# Side chains at the interface of an antibody Fv and a DUF433 protein

The starting design is an antibody Fv set against a mostly helical surface of a DUF433 domain-containing protein from the Terrabacteria group. All structures and binding outcomes here are computed predictions, and none comes from an assay.

Target sequence: MAISPTMDALIEQNSKLRGGRPLIAGTGTTVRTIVGLYKLGLVPEEIAVQLPHLSLAQIYAGLTYYHLHVDAVEADILADAEAQLMAQASQTNDAR

Starting design: VH: QVQLQESGPGLVKPSQTLSLTCSFSGFSISDLDVTVGWIRQPSGKGLEWLAYISGIDLTSYNPSLKSRLTISKDTSKNQVSLKITSVTAADTAVYFCARGEYYYFVYWGQGTLVTVSS VL: DIQMTQSTSSLSASVGDRVTITCRASQRINKELAWYQQKPGKAVKLLIYYSHLLISGVPSRFSGSGSGTDYTLTISSLQQEDFATYFCQQYYGRVLTFGQGTKLEIK

Modelled complex:
């Protein structure tokens, strides 16, 4: 008997949220945040301690999404840093 | 604009403790996926990673130096510090701090030379 | 610990040459490898992460490839500003290690 949500139902992309970055559905948490904690060496149970609003199912979904979309998530990891580099290149000395 | 700058004593005598400070701007060490690390380079040699600290207070140390190293942060001052105890001439190097996304370092300071000499 | 080996410590080349720099890990590192460029008097610069992803603003003549234990950095047509020392670094484990560096010199 088919049941329960698919993996796709646990991940969403919405251009109005976090610039369209993959999110855990119904939250503001990006897949990259889960992957970052995982790469720091936390196991999923420890990630759940750091992100107490997420279930283990949601954490495993984020990690599964990562392994299915590695290049996209790896690029997303640097998105904020790359945006800062581009902003510095277009401005002299800024502002704030 | 992300900037990092190292400061240190320049000259330290053997057996003393070397204290280094990384002062930075353009980010906070409290961000979950940010790291600040220390890397050193003896003259004419390669890069050697020493330690990092993350926004969730995870730390890691180079195992060959671990007993002598302490990394700490002061979030309100935007600083990360490294202490190396019991220094010898082998600790003479240029010391860099760097901001990473996790464990690869995107922004580096210019480095500060520390010489260990009598 | 995961050891990173850059077997060539120094490499001579001319402007316009294609250059390949190699880096070998002592165990599989799942492409979690970065390449850095270092020039005297300049900040160290990250070029490539995850073995093949180019940092924004790095010229497209730089590319990376590899998997398992064997990784390469390629510069397709050397420019004057590319003469520098290049380091690989693995970040698969909690203990980070760099290769010894490869100095690229003008011939």

Numbering is sequential along each chain and follows no antibody scheme. Binder residues are marked heavy or light.

Heavy CDR-H3 lies across the site, with Tyr102 and Tyr103 against target Lys39 and Leu40, and heavy CDR-H2 sits beside target Leu40 and Leu42. Heavy Asp33 and Glu101 form salt bridges with target Arg32, as light Glu32 does with target Lys39. Light Tyr49 and CDR-L2 follow the target's helical stretch from Val70 to Leu85.

## 1. Heavy Tyr103Asp

Heavy Tyr103Asp gives a large predicted loss against the starting design. The tyrosine rests against target Lys39 and Leu40 and hydrogen-bonds to the Leu40 backbone, whereas the mutant cannot be placed reliably. A carboxylate may be costly to strip of water beside a leucine, even with a lysine nearby.

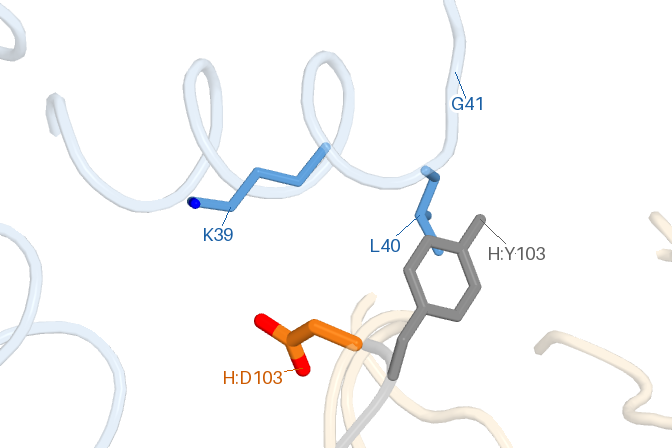
Heavy Tyr103Asp is laid onto the earlier pose, with the old side chain gray, the new one orange, and target Lys39, Leu40 and Gly41 blue. In every panel, a dashed line is a polar contact in that particular model; the description keeps to bonds found in a majority of the models.

## 2. Heavy Tyr102Phe and Tyr103Thr

Together, heavy Tyr102Phe and Tyr103Thr are predicted to strengthen binding, and this mutant becomes the running best. Phenylalanine keeps the ring's contacts with target Gly36, Leu40 and Ile77 but leaves Lys39. Threonine only grazes target Lys39 and Leu40, giving up the backbone hydrogen bond. The tyrosine at heavy 103 thus appears dispensable, although this comparison cannot divide the credit.

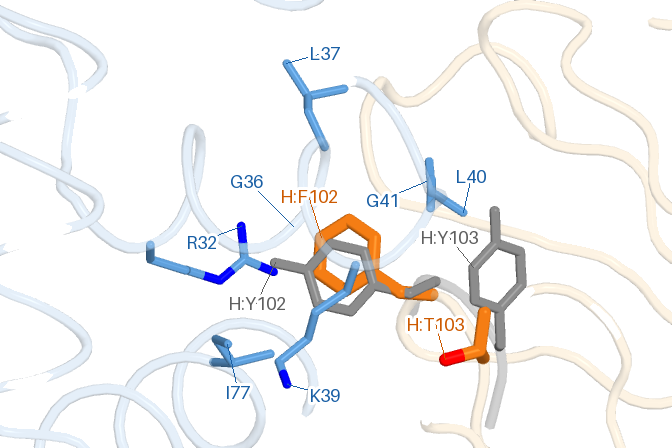
Heavy Tyr102Phe and Tyr103Thr appear with target residues including Gly36, Lys39, Leu40 and Ile77.

## 3. Heavy Thr103Pro

Heavy Thr103Pro leaves predicted binding essentially unchanged, so threonine stays. Threonine brushes target Lys39 and Leu40, and proline brushes only Lys39. Either small, uncharged residue seems acceptable here.

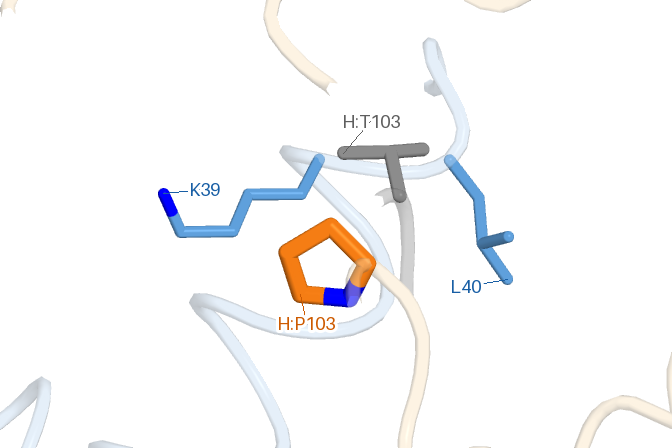
Heavy Thr103Pro is shown beside target Lys39 and Leu40.

## 4. Light Ile55Leu

Light Ile55Leu outperforms the running best in silico and is carried forward. Both isomers touch target Leu78, so the local contact does not explain the gain. Elsewhere, heavy Tyr52 reaches target Leu40, heavy Arg99 hydrogen-bonds to target Gln84, and light Tyr49 meets target Ala75. Moving the side chain's branch point may let the Fv settle more closely.

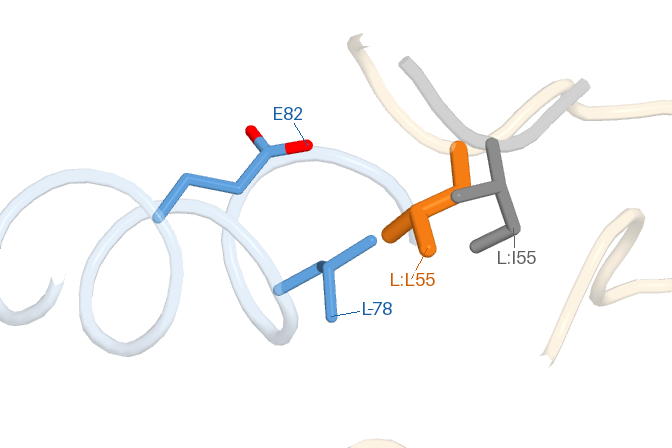
Light Ile55Leu is drawn with target Leu78 and Glu82.

## 5. Heavy Gly55Leu

Heavy Gly55Leu is expected to enhance affinity and joins the running best. This CDR-H2 glycine has no lasting target contact, while leucine lies against target Gly36, Leu37 and Leu40. Heavy Glu101 also gains contacts with target Ile77 and Ala81, though heavy Leu58 leaves target Leu40 and Leu42. Covering the nonpolar helix face plausibly outweighs what is lost.

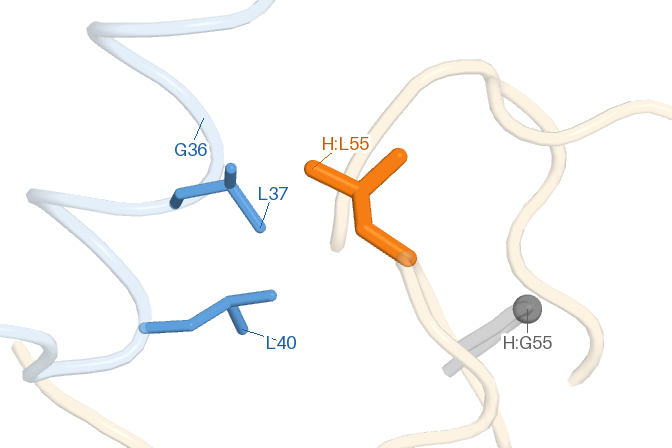
Heavy Gly55Leu appears with target Gly36, Leu37 and Leu40.

## 6. Heavy Phe102Tyr

Heavy Phe102Tyr is predicted to weaken binding and is not kept. The tyrosine still touches target Lys39 and Leu40 and adds a hydrogen bond to the Lys39 backbone, but it loses Gly36. That bond may not repay the cost of burying a hydroxyl. This isolated reversal suggests that phenylalanine contributes to the gain in mutant 2.

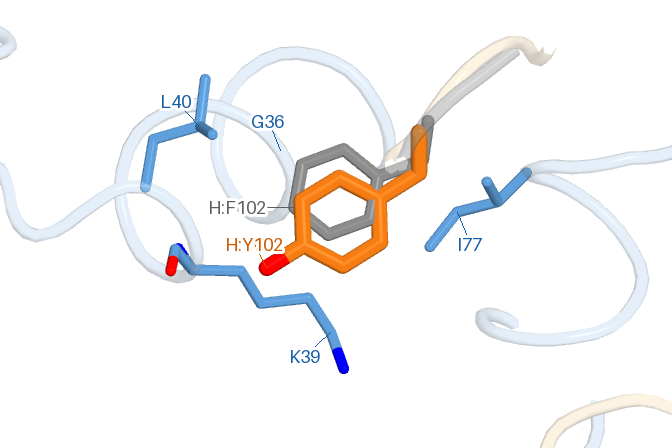
Heavy Phe102Tyr is shown with target Gly36, Lys39, Leu40 and Ile77.

## 7. Heavy Asp33Ser and light Leu55Val

Combining heavy Asp33Ser with light Leu55Val produces a predicted loss. Serine cannot keep the aspartate's salt bridge to target Arg32. Light Leu55, which lies against target Glu82 and Leu85 in the running best, gives way to a shorter valine touching target Leu78, and the pose shifts. Either substitution could be responsible, and neither is retained.

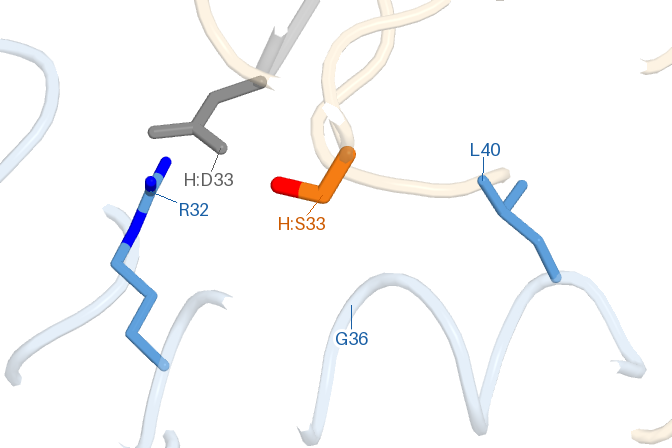
Heavy Asp33Ser is shown near target Arg32, Gly36 and Leu40, with the old binder laid onto the new pose.

## 8. Heavy Leu55Pro and Thr59Lys

The mutant carrying heavy Leu55Pro and Thr59Lys underperforms in silico and is set aside. Proline gives up the leucine's contacts with target Gly36, Leu37 and Leu40, while neither residue at heavy 59 steadily engages the target. Lost packing or an altered loop shape could explain this, but the added charge cannot be excluded.

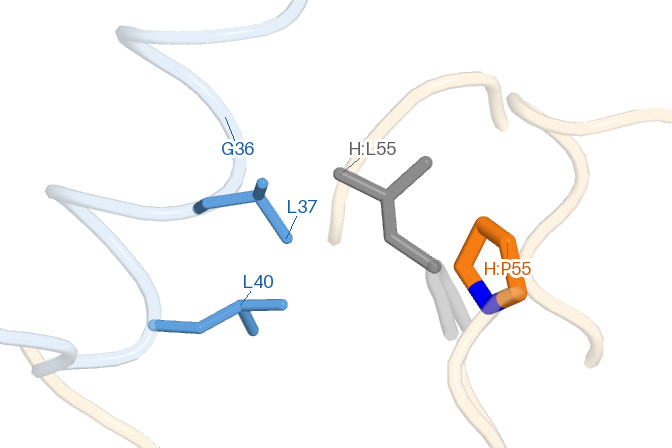
Heavy Leu55Pro is drawn beside target Gly36, Leu37 and Leu40.

## 9. Light Tyr91His

Light Tyr91His is predicted to destabilize the complex severely, so tyrosine stays. Neither side chain has a persistent target contact, which points to an indirect effect, perhaps on the support CDR-L3 gives neighbouring loops. Heavy Leu55 leaves the target while heavy Leu58 returns to it, but that exchange does not by itself explain so large a loss.

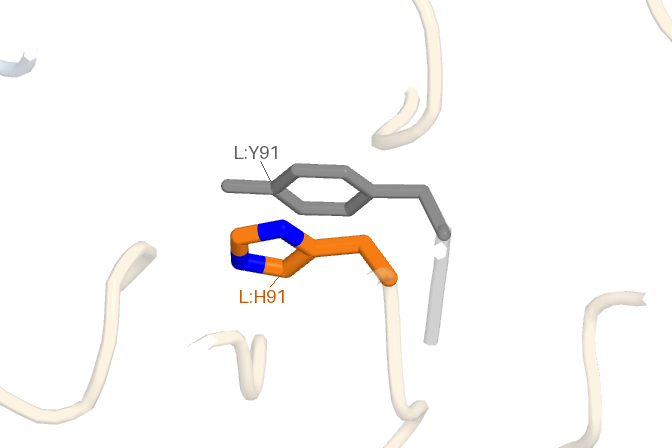
Light Tyr91His is shown with no target residue close enough to draw.

## 10. Heavy Glu101Val

A large predicted loss follows from heavy Glu101Val, which is dropped. The glutamate residue lies against target Ile77, Leu78 and Ala81, hydrogen-bonds to the Ala81 backbone, and uses its own backbone to bond to target Arg32. Valine keeps only the Ile77 contact, and the binder moves. It probably lacks the reach and polarity to link these two parts of the site.

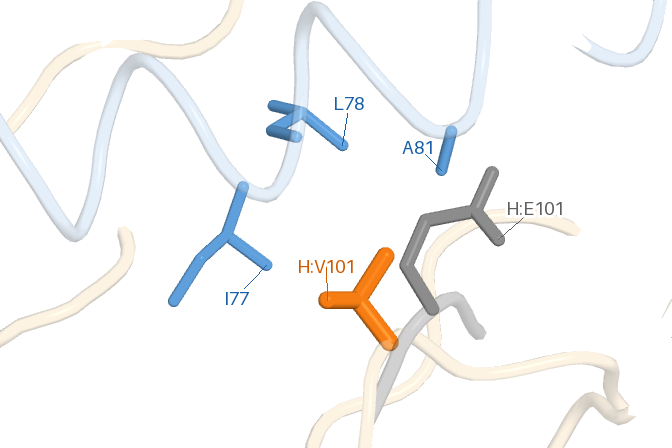
Heavy Glu101Val appears with target Ile77, Leu78 and Ala81, with the old binder laid onto the new pose.

## 11. Heavy Phe102Tyr and Phe105Leu

Heavy Phe102Tyr paired with heavy Phe105Leu is expected to reduce affinity, leaving the running best unchanged. The ring at heavy 102 keeps target Gly36 and Leu40 and trades Lys39 for Ile77. Heavy 105 has no steady target contact in either form. The result agrees with mutant 6, but the leucine's own effect remains unknown.

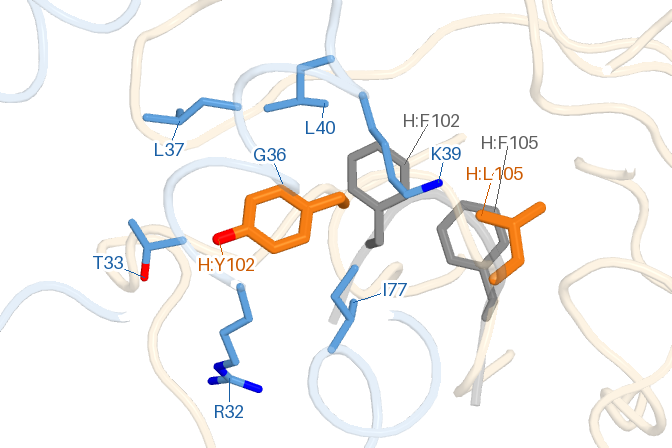
Heavy Phe102Tyr and Phe105Leu are drawn with target residues including Gly36, Lys39, Leu40 and Ile77.

## 12. Light Leu33Val

Light Leu33Val is about neutral in silico and is not adopted. Neither residue holds a target contact. Target Glu82 loses a hydrogen bond from light Tyr49 and gains one from the backbone of light Ser56, possibly an even trade.

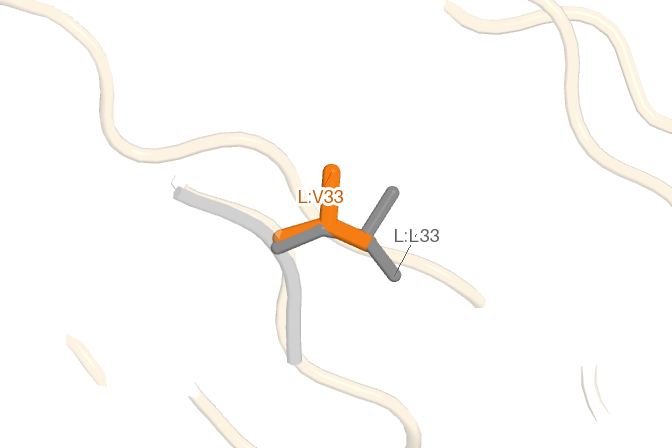
Light Leu33Val appears with no target residue near enough to include.

## 13. Light Arg94Trp

Light Arg94Trp is predicted to weaken binding sharply, and arginine remains. In the running best, this CDR-L3 arginine hydrogen-bonds to the backbone of target Leu40. The mutant has no dependable pose, so one can only infer that a rigid, bulky indole is a poor replacement for a long, flexible donor.

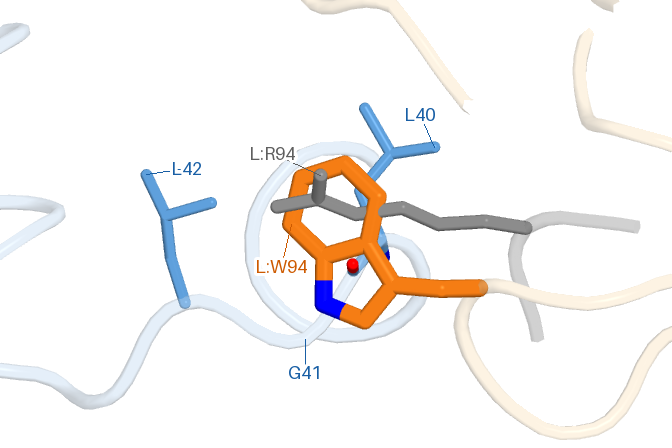
Light Arg94Trp is shown with target Leu40, Gly41 and Leu42.

## 14. Light Tyr49Ile

Light Tyr49Ile underperforms by a wide margin in silico and is discarded. Although a framework residue, the tyrosine lies against target Ala75 and Leu78 and hydrogen-bonds to Glu82. With isoleucine, the binder's placement is uncertain. Hydrophobicity alone seems insufficient where a flat ring and its hydroxyl both meet the helix.

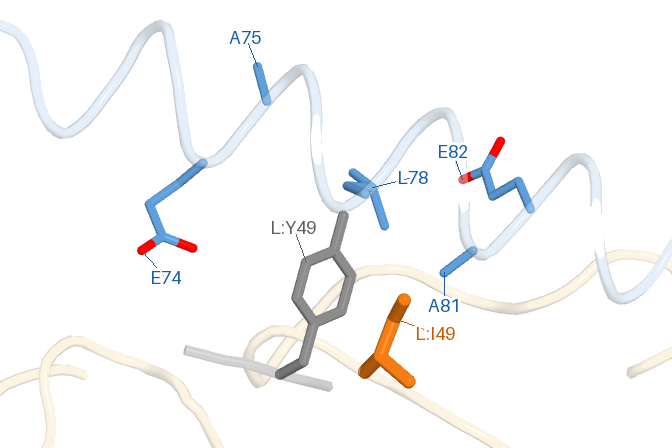
Light Tyr49Ile is drawn with target Glu74, Ala75, Leu78, Ala81 and Glu82.

## 15. Heavy Phe102Trp

Heavy Phe102Trp is predicted to destabilize the complex, so phenylalanine stays. Tryptophan keeps target Gly36 and Lys39, adds Arg32, Val35 and Glu74, and hydrogen-bonds to the Arg32 backbone. However, it leaves target Leu40, and the pose shifts. The larger ring appears to win its contacts at the expense of the overall fit.

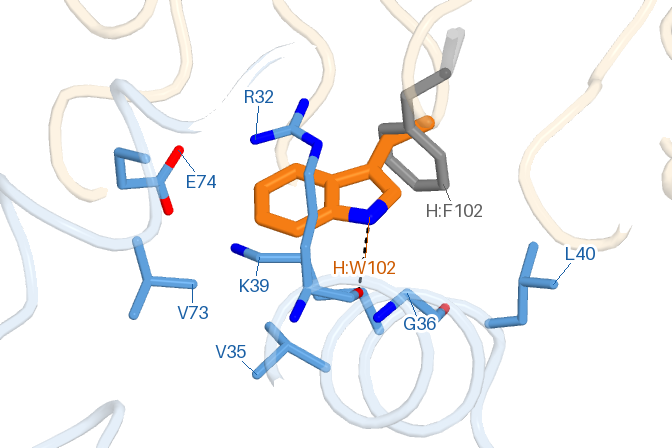
Heavy Phe102Trp appears among target residues including Arg32, Val35, Gly36, Lys39, Leu40 and Glu74.

## 16. Light Leu96Tyr

Light Leu96Tyr brings a predicted gain and becomes the running best. Neither residue steadily touches the target, so the effect is probably indirect, perhaps through packing between the two chains. Heavy Glu101 regains its salt bridge to target Arg32, heavy Thr103 meets target Lys39, and heavy Leu58 returns to target Leu40. Heavy Leu55 loses target Gly36, Leu37 and Leu40, so those contacts are apparently not essential.

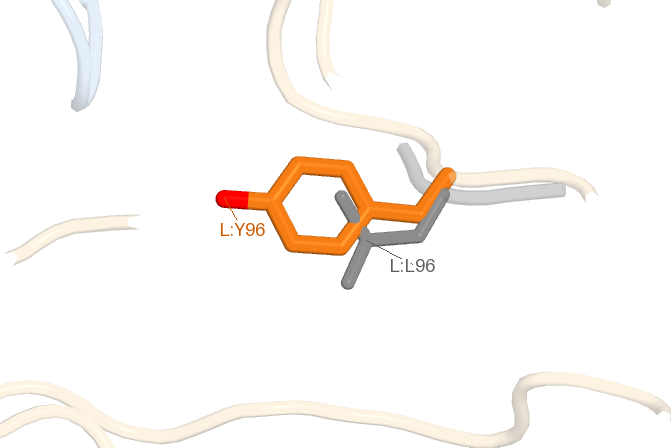
Light Leu96Tyr is shown with no target residue within drawing range.

## The overall best design

Mutant 16 is the overall best and far outperforms the starting design in silico, with a confidently predicted interface. It carries heavy Gly55Leu, Tyr102Phe and Tyr103Thr, along with light Ile55Leu and Leu96Tyr.

Final design: VH: QVQLQESGPGLVKPSQTLSLTCSFSGFSISDLDVTVGWIRQPSGKGLEWLAYISLIDLTSYNPSLKSRLTISKDTSKNQVSLKITSVTAADTAVYFCARGEFTYFVYWGQGTLVTVSS VL: DIQMTQSTSSLSASVGDRVTITCRASQRINKELAWYQQKPGKAVKLLIYYSHLLLSGVPSRFSGSGSGTDYTLTISSLQQEDFATYFCQQYYGRVYTFGQGTKLEIK

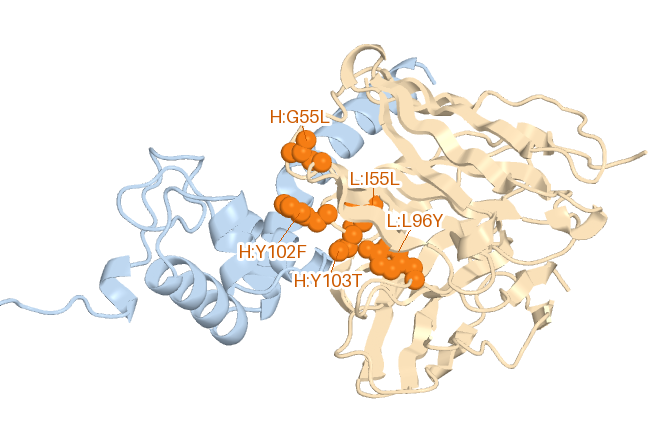
The whole final complex is shown with the target pale blue, the binder pale orange, and side chains that differ from the start as orange spheres.

## What this target wants from a binder

The predictions favor nonpolar cover over two patches. Around target Gly36 and Leu40, heavy 102 does best as phenylalanine, ahead of tyrosine and tryptophan, with CDR-H2 alongside. Leucine is preferred to glycine at heavy 55, although its contacts do not persist. Along target Leu78 to Leu85, the favored residues are tyrosine at light 49 and leucine at light 55.

Polar contacts border these patches. The favored design offers target Arg32 the acidic heavy Asp33 and Glu101, with firmer evidence for the glutamate, and offers the target backbone at Leu40 and Gly41 a long donor, light Arg94. Behind the interface, tyrosines are preferred at light 91 and 96.

The predictions tolerate a small, neutral residue at heavy 103 but argue against aspartate there. They also argue against replacing heavy Glu101 or light Arg94 with the hydrophobic residues tried, and against adding bulk or a hydroxyl at heavy 102 for the sake of a hydrogen bond.